User: The target is a phage gp6-like head-tail connector protein from Eubacteriales.

Target sequence: MENILSEVKLSLGLSSSDKDELLLSLIGRWAQRVLNHINEKQLPAELEYIVTELTIARYNQLGSEGLNSENSDGVNISYNTNLLSLYTKDLDKWIKDNKTQSNSRVRMRLI

Starting nanobody, numbered sequentially: QVQLQESGGGLVQAGGSLRLSCAASGNPSSQVLLGWYRQAPGKEREFVAAILDSGSTFYADSVKGRFTISRDNAKNTVYLQMNSLKPEDTAVYYCASFAAGYWGQGTQVTVSS

Reply: All structures and binding changes here are computed predictions, not measurements.

User: What does S29A+V32A+L33A+D53S do?

Reply: It is predicted to weaken binding greatly, and no reliable pose emerges. In the parent sequence, CDR1's Ser29, Val32 and Leu33 lie along a target helix, at Leu24, Gly28, Ala31, Gln32, Leu35 and Asn36, while CDR2's Asp53 engages the target loop at Gln42 and Leu43. The alanines probably remove useful packing, but no single substitution can be blamed.

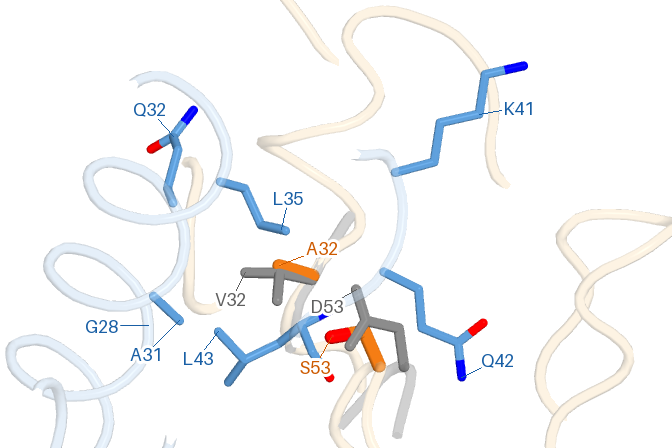
D53S and V32A overlaid on the parent pose near target Leu35 and Gln42, with old side chains gray, new ones orange and target residues blue. In every panel, a dashed line is a polar contact in that particular model; a bond that most other predictions lack is treated as absent in the text.

User: How about V32M in CDR1?

Reply: A large reduction in affinity is expected. Val32 nestles against the target's Ala31, Gln32 and Leu35, whereas the methionine variant cannot be placed confidently. Both residues are hydrophobic, so the site may favor valine's compact shape.

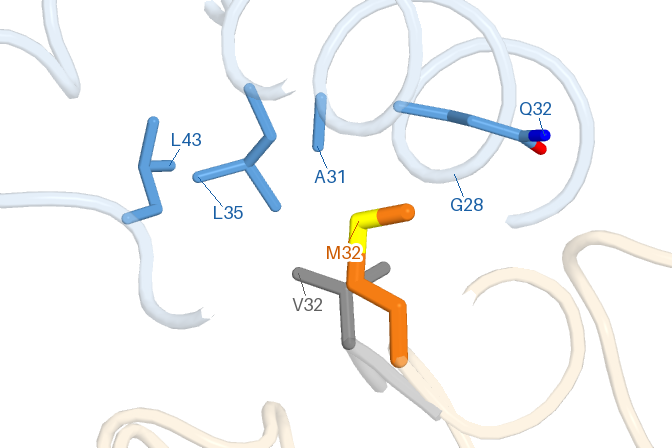
V32M beside target Ala31, Gln32 and Leu35.

User: And D53F in CDR2?

Reply: Binding is predicted to weaken sharply. Asp53 rests against target Gln42, hydrogen-bonds to it through its own main chain, and also bonds to the backbone of Leu43. Phenylalanine gives no dependable pose, plausibly because its bulky ring cannot hydrogen-bond to that backbone.

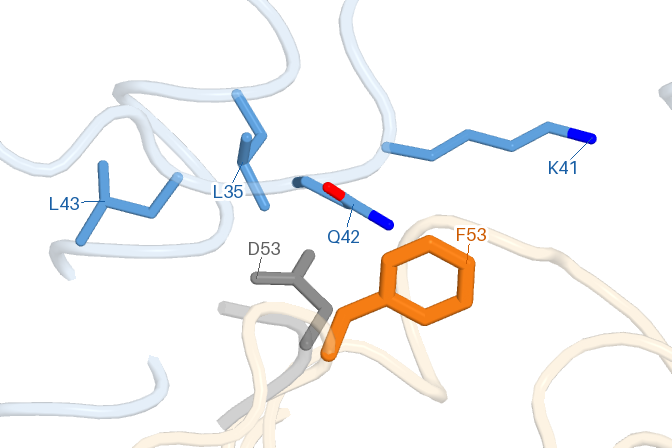
D53F near target Lys41, Gln42 and Leu43.

User: What happens with F98A in CDR3?

Reply: This is expected to reduce affinity substantially. Phe98 joins the binder's Leu33, Phe47 and Phe58 around target Leu24. Alanine would probably leave a gap in that hydrophobic cluster, though its pose is too uncertain to show one.

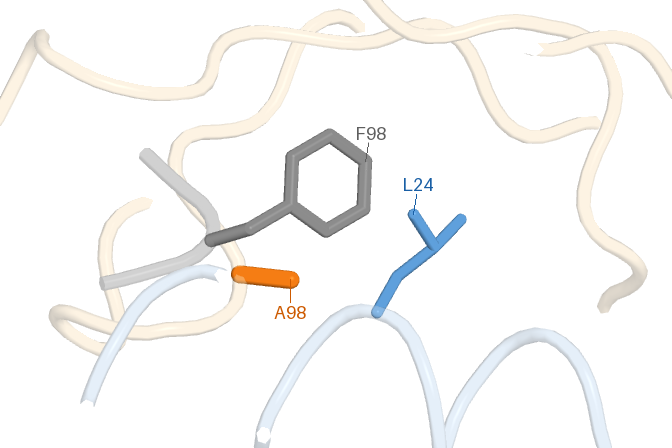
F98A next to target Leu24.

User: What about P28M in CDR1?

Reply: It is predicted to weaken binding severely, with no trustworthy pose. Pro28 has no persistent target contact, so contacts don't explain this. Proline's rigidity may help shape the loop.

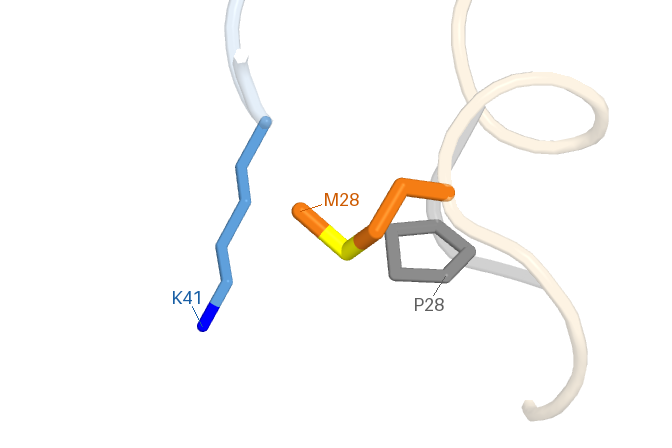
P28M overlaid on the parent pose near target Lys41.

User: How does S29P+V32T fare?

Reply: The pair is expected to reduce affinity greatly, leaving the pose unresolved. Proline removes Ser29's hydroxyl and backbone NH where it hydrogen-bonds to target Asn36. Threonine keeps Val32's shape but brings a hydroxyl toward the target's nonpolar Ala31 and Leu35. Either could be costly.

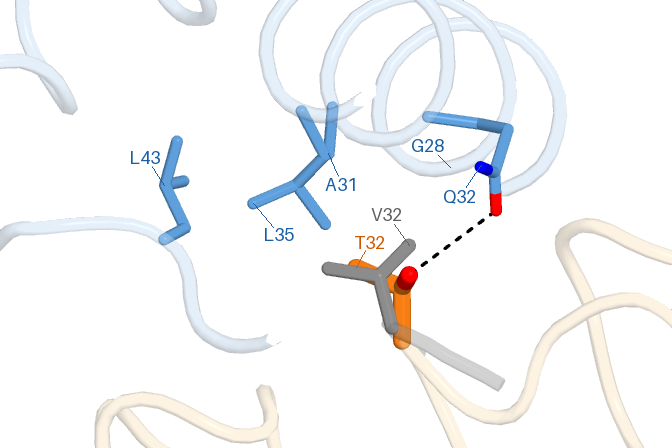
V32T beside target Ala31, Gln32 and Leu35.

User: And L52I+F98S, in CDR2 and CDR3?

Reply: Much weaker binding is predicted, without a credible pose. Leu52 only grazes target Ile4 and Glu48, while Phe98 sits against Leu24. Losing the ring is the likelier cause, given F98A, but isoleucine may contribute.

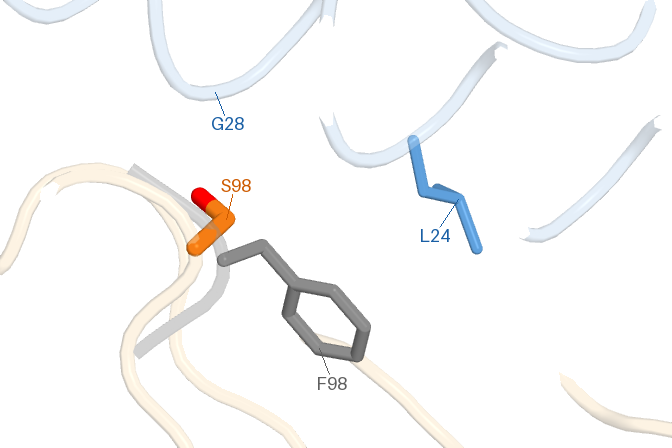
F98S overlaid on the parent pose near target Leu24 and Gly28.

User: What does S29T+S30G+L33F+A99E do?

Reply: Together they are expected to reduce affinity sharply. Glycine cannot replace Ser30's side-chain hydrogen bonding at target Gln32. Leu33 and CDR3's Ala99 both face target Gly28, where the helix can approach closely, so phenylalanine or glutamate might crowd it. With no reliable pose, the cause stays open.

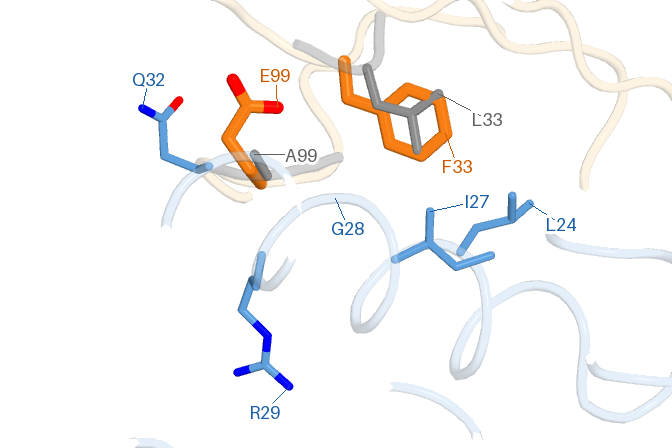
L33F and A99E near target Leu24, Gly28 and Gln32.

User: What about S29N by itself?

Reply: Binding is predicted to weaken greatly. Ser29 fits against target Gln32 and Leu35 and hydrogen-bonds to Asn36, but the asparagine variant has no settled pose. Polarity alone seems insufficient, and the longer side chain may not fit.

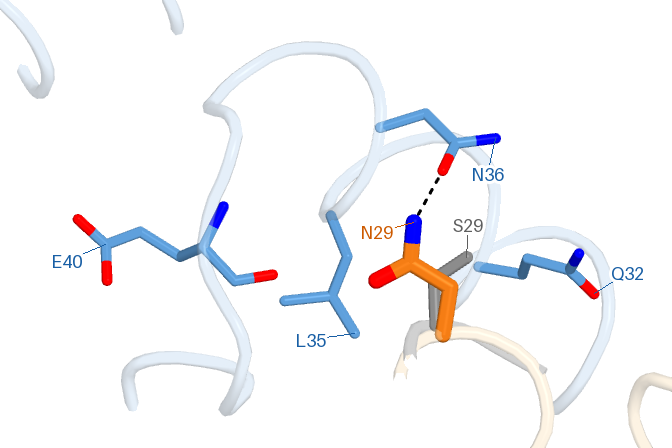
S29N near target Gln32, Leu35 and Asn36.

User: And S56V+F98T?

Reply: A large drop in affinity is expected, and the pose is uncertain. CDR2's Ser56 just brushes target Glu48, to which valine offers no polar partner. Threonine removes the ring covering target Leu24, which could suffice to explain the result.

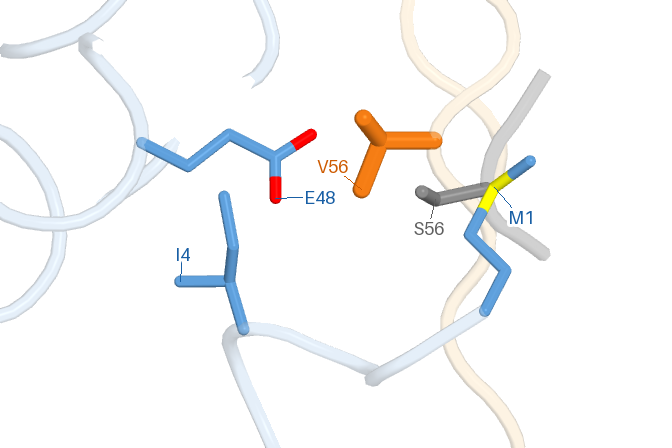
S56V near target Met1, Ile4 and Glu48.

User: How does S30H in CDR1 do?

Reply: It is predicted to weaken binding, though less drastically than the preceding steps. Ser30 hydrogen-bonds to target Gln32. Histidine's larger ring may not suit that geometry, but no firm pose is available to confirm it.

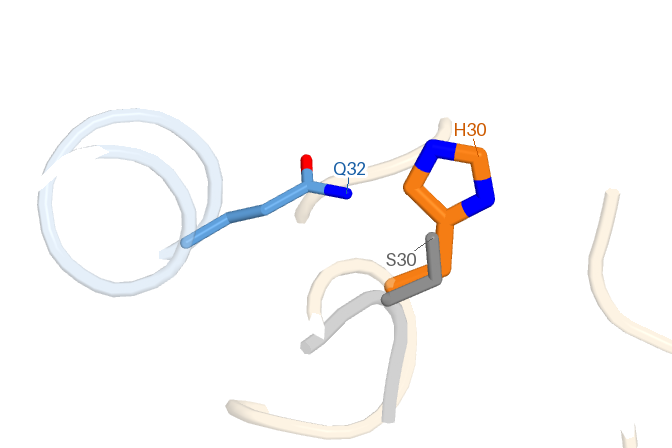
S30H overlaid on the parent pose beside target Gln32.

User: What happens with D53N?

Reply: This is expected to enhance affinity, and it becomes the parent sequence. Asn53 keeps aspartate's contacts with target Gln42 and Leu43 and adds a hydrogen bond to the backbone of Lys41. Binder Leu52 also settles against Leu43. An amide can donate hydrogen bonds to backbone carbonyls, which a charged aspartate cannot, and that probably suits this loop.

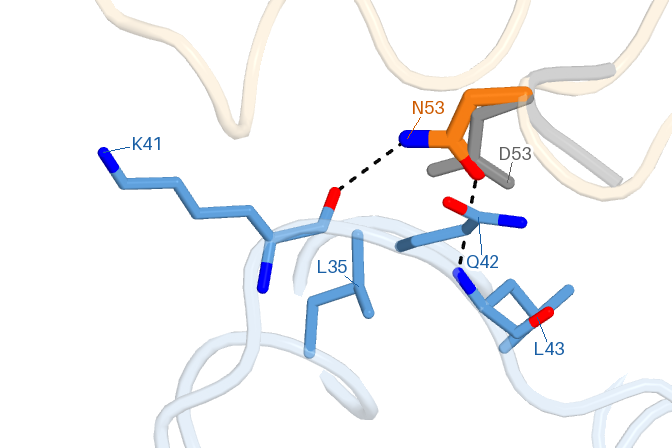
D53N beside target Lys41, Gln42 and Leu43.

User: And S56N?

Reply: It is predicted to weaken binding substantially. Ser56 now hydrogen-bonds to target Glu48, and asparagine does too, but contacts disappear elsewhere. Binder Leu33 leaves target Ile27, Leu52 leaves Leu43, and Asn53 loses its bond to Leu43's backbone. Keeping the local bond may come at the price of the wider fit.

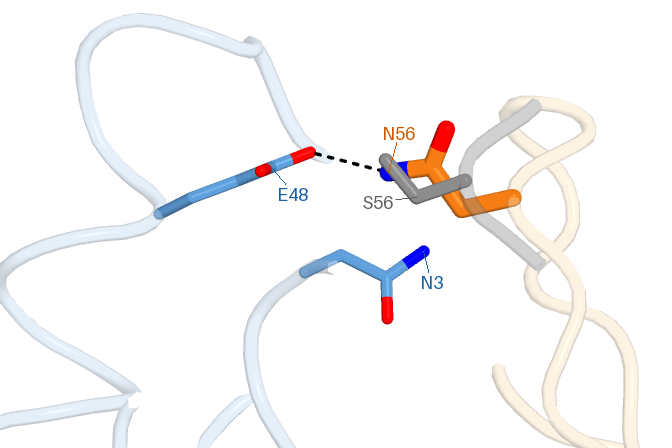
S56N near target Asn3 and Glu48.

User: What does S29L+A99L do?

Reply: Affinity is expected to fall steeply, with no convincing pose. Leucine cannot supply the hydroxyl of Ser29, which here hydrogen-bonds to target Gln32 and Asn36. The other leucine adds bulk where Ala99 meets target Gly28 and Gln32. Their effects cannot be separated.

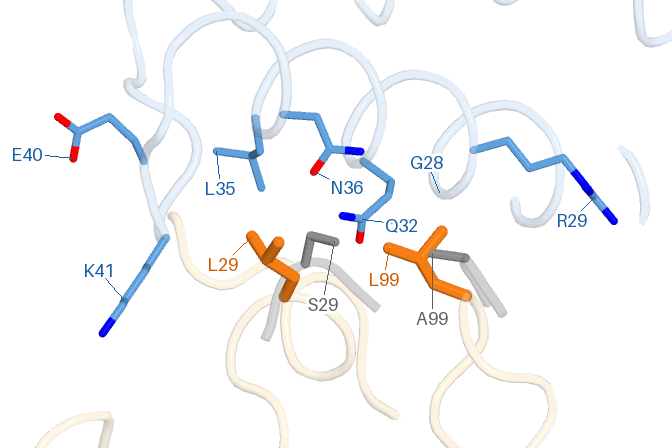
S29L and A99L near target Gly28, Gln32 and Asn36.

User: How about A99N?

Reply: Binding is predicted to strengthen, so the parent sequence takes on Asn99. Alanine only packs against target Gly28 and Gln32, whereas asparagine stays on Gly28, reaches Arg29 and hydrogen-bonds to Gln32. Binder Ser29 gains a main-chain bond to Gln32 but loses Asn36, Ser30 releases Gln32, and Leu52 slips off Leu43. The new pairings with Gln32 apparently outweigh those losses.

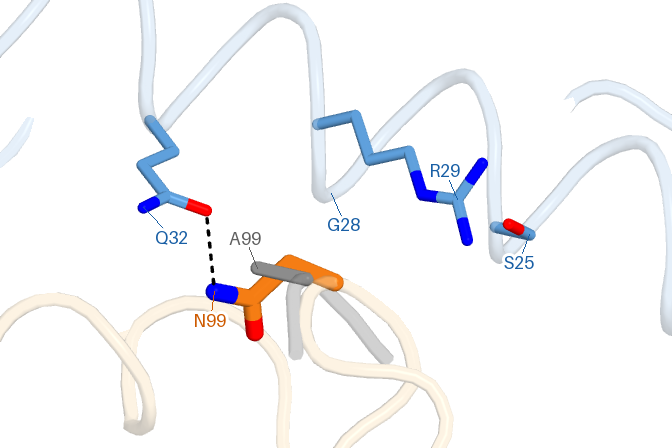
A99N beside target Gly28, Arg29 and Gln32.

User: And L33D+S54V+F58L+F98P?

Reply: This set is expected to reduce affinity greatly, and no dependable pose results. Leu33, CDR2's Phe58 and Phe98 all touch target Leu24, with Phe58 also covering Asn3, Ile4 and Leu5. That cluster gains a charge and loses its rings at 58 and 98, while valine removes Ser54's ability to hydrogen-bond to target Glu48. Any of these could hurt.

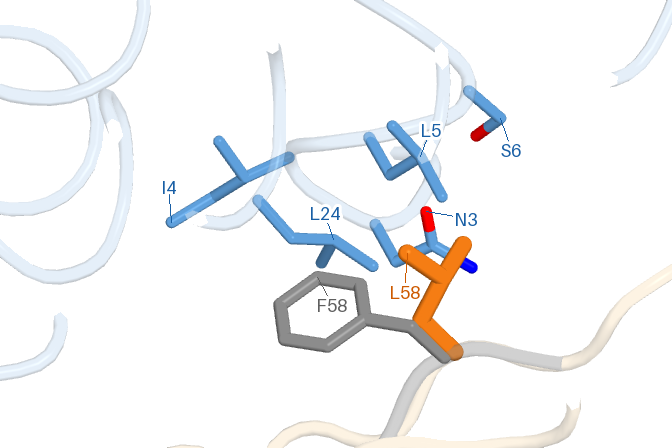
F58L overlaid on the parent pose near target Ile4, Leu5 and Leu24.

User: What about Q31F+F98Y?

Reply: The pair is predicted to strengthen binding, and both are carried forward. Tyr98 covers target Leu24 as phenylalanine does, and CDR1's position 31 makes no lasting target contact before or after. Framework Arg45 gains packing against target Glu21, while Ser54 loses its bond to Glu48. Keeping an aromatic ring fits the earlier steps, but the contacts don't reveal which substitution helps.

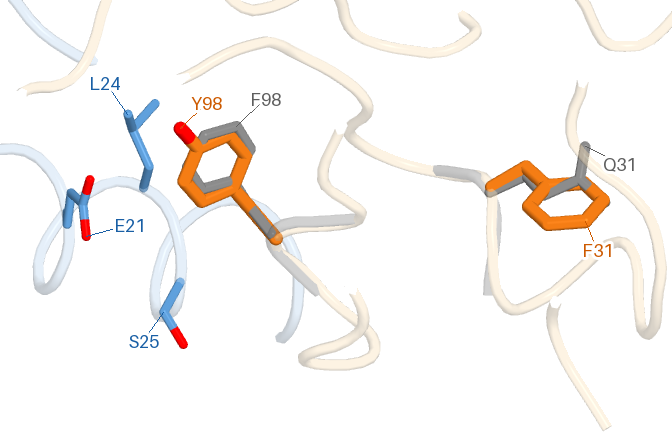
Q31F and F98Y, with target Glu21, Leu24 and Ser25.

User: What does S56R do?

Reply: It is expected to leave affinity essentially unchanged, so the parent sequence keeps Ser56. A salt bridge to target Glu48 replaces serine's hydrogen bond. The costs of desolvating and ordering a long, charged side chain may cancel the attraction.

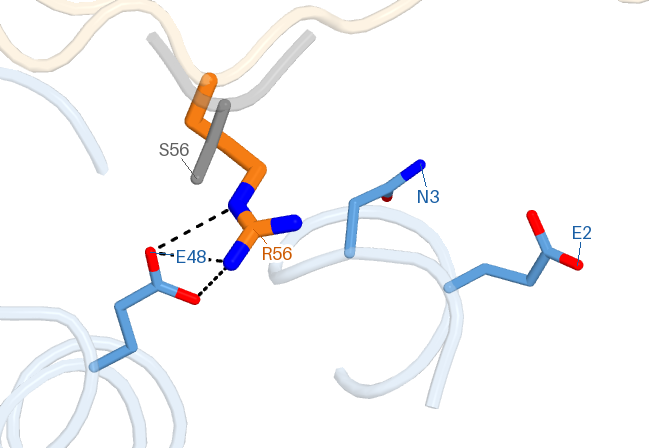
S56R near target Glu2, Asn3 and Glu48.

User: And S29T+N53S+S56R+T57E?

Reply: This combination is expected to enhance affinity and becomes the parent sequence. Thr29 retains the main-chain bond to target Gln32. Ser53 keeps the bond to Lys41's backbone but gives up Leu43's, and binder Ser54 now rests against Gln42. Arg56 forms its salt bridge with Glu48, while CDR2's Glu57, like threonine, only skims Asn3. Since S56R alone is neutral, the gain presumably needs other members of the set. Thr29 and Ser53 also occur in earlier, much weaker combinations, so those results do not rule out each substitution.

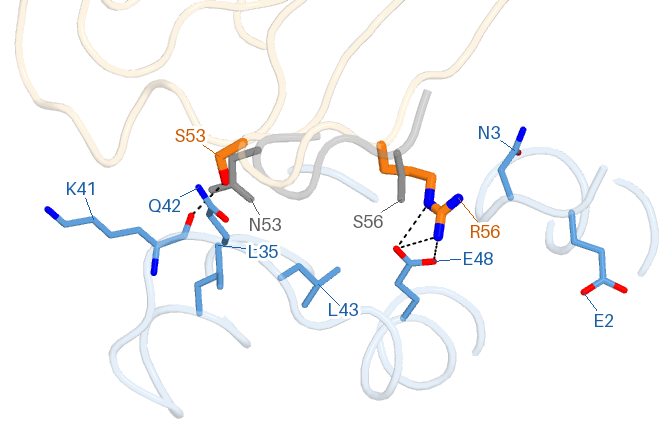
N53S and S56R near target Lys41, Gln42 and Glu48.

User: Which design is best overall, and what does this target want?

Reply: That last design is best, with a confidently modelled interface and much stronger predicted binding than the start. It carries S29T+Q31F+D53S+S56R+T57E+F98Y+A99N.

Final sequence: QVQLQESGGGLVQAGGSLRLSCAASGNPTSFVLLGWYRQAPGKEREFVAAILSSGREFYADSVKGRFTISRDNAKNTVYLQMNSLKPEDTAVYYCASYNAGYWGQGTQVTVSS

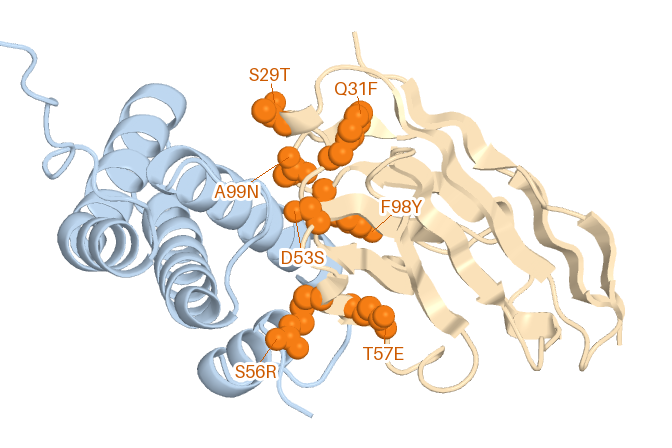
The final complex, with the target pale blue, the binder pale orange and side chains that differ from the start as orange spheres.

The predictions favor a hydrophobic cluster around target Leu24, built from the binder's Leu33, Phe47, Phe58 and an aromatic residue at 98. Compact Val32 suits target Ala31 and Leu35, and framework Tyr37 and Arg45 meet target Glu21, the arginine through a salt bridge.

Around that core, they favor modest polar side chains: serine or threonine at 29 and asparagine at 99 beside target Gln32, and asparagine or serine at 53 to bond with the backbone at target Lys41. Position 56 accepts serine or arginine opposite target Glu48, although the salt bridge alone brings no predicted gain.

They disfavor removing the ring at 98, and likewise methionine at 28 or 32, asparagine at 29 or 56, histidine at 30 and phenylalanine at 53.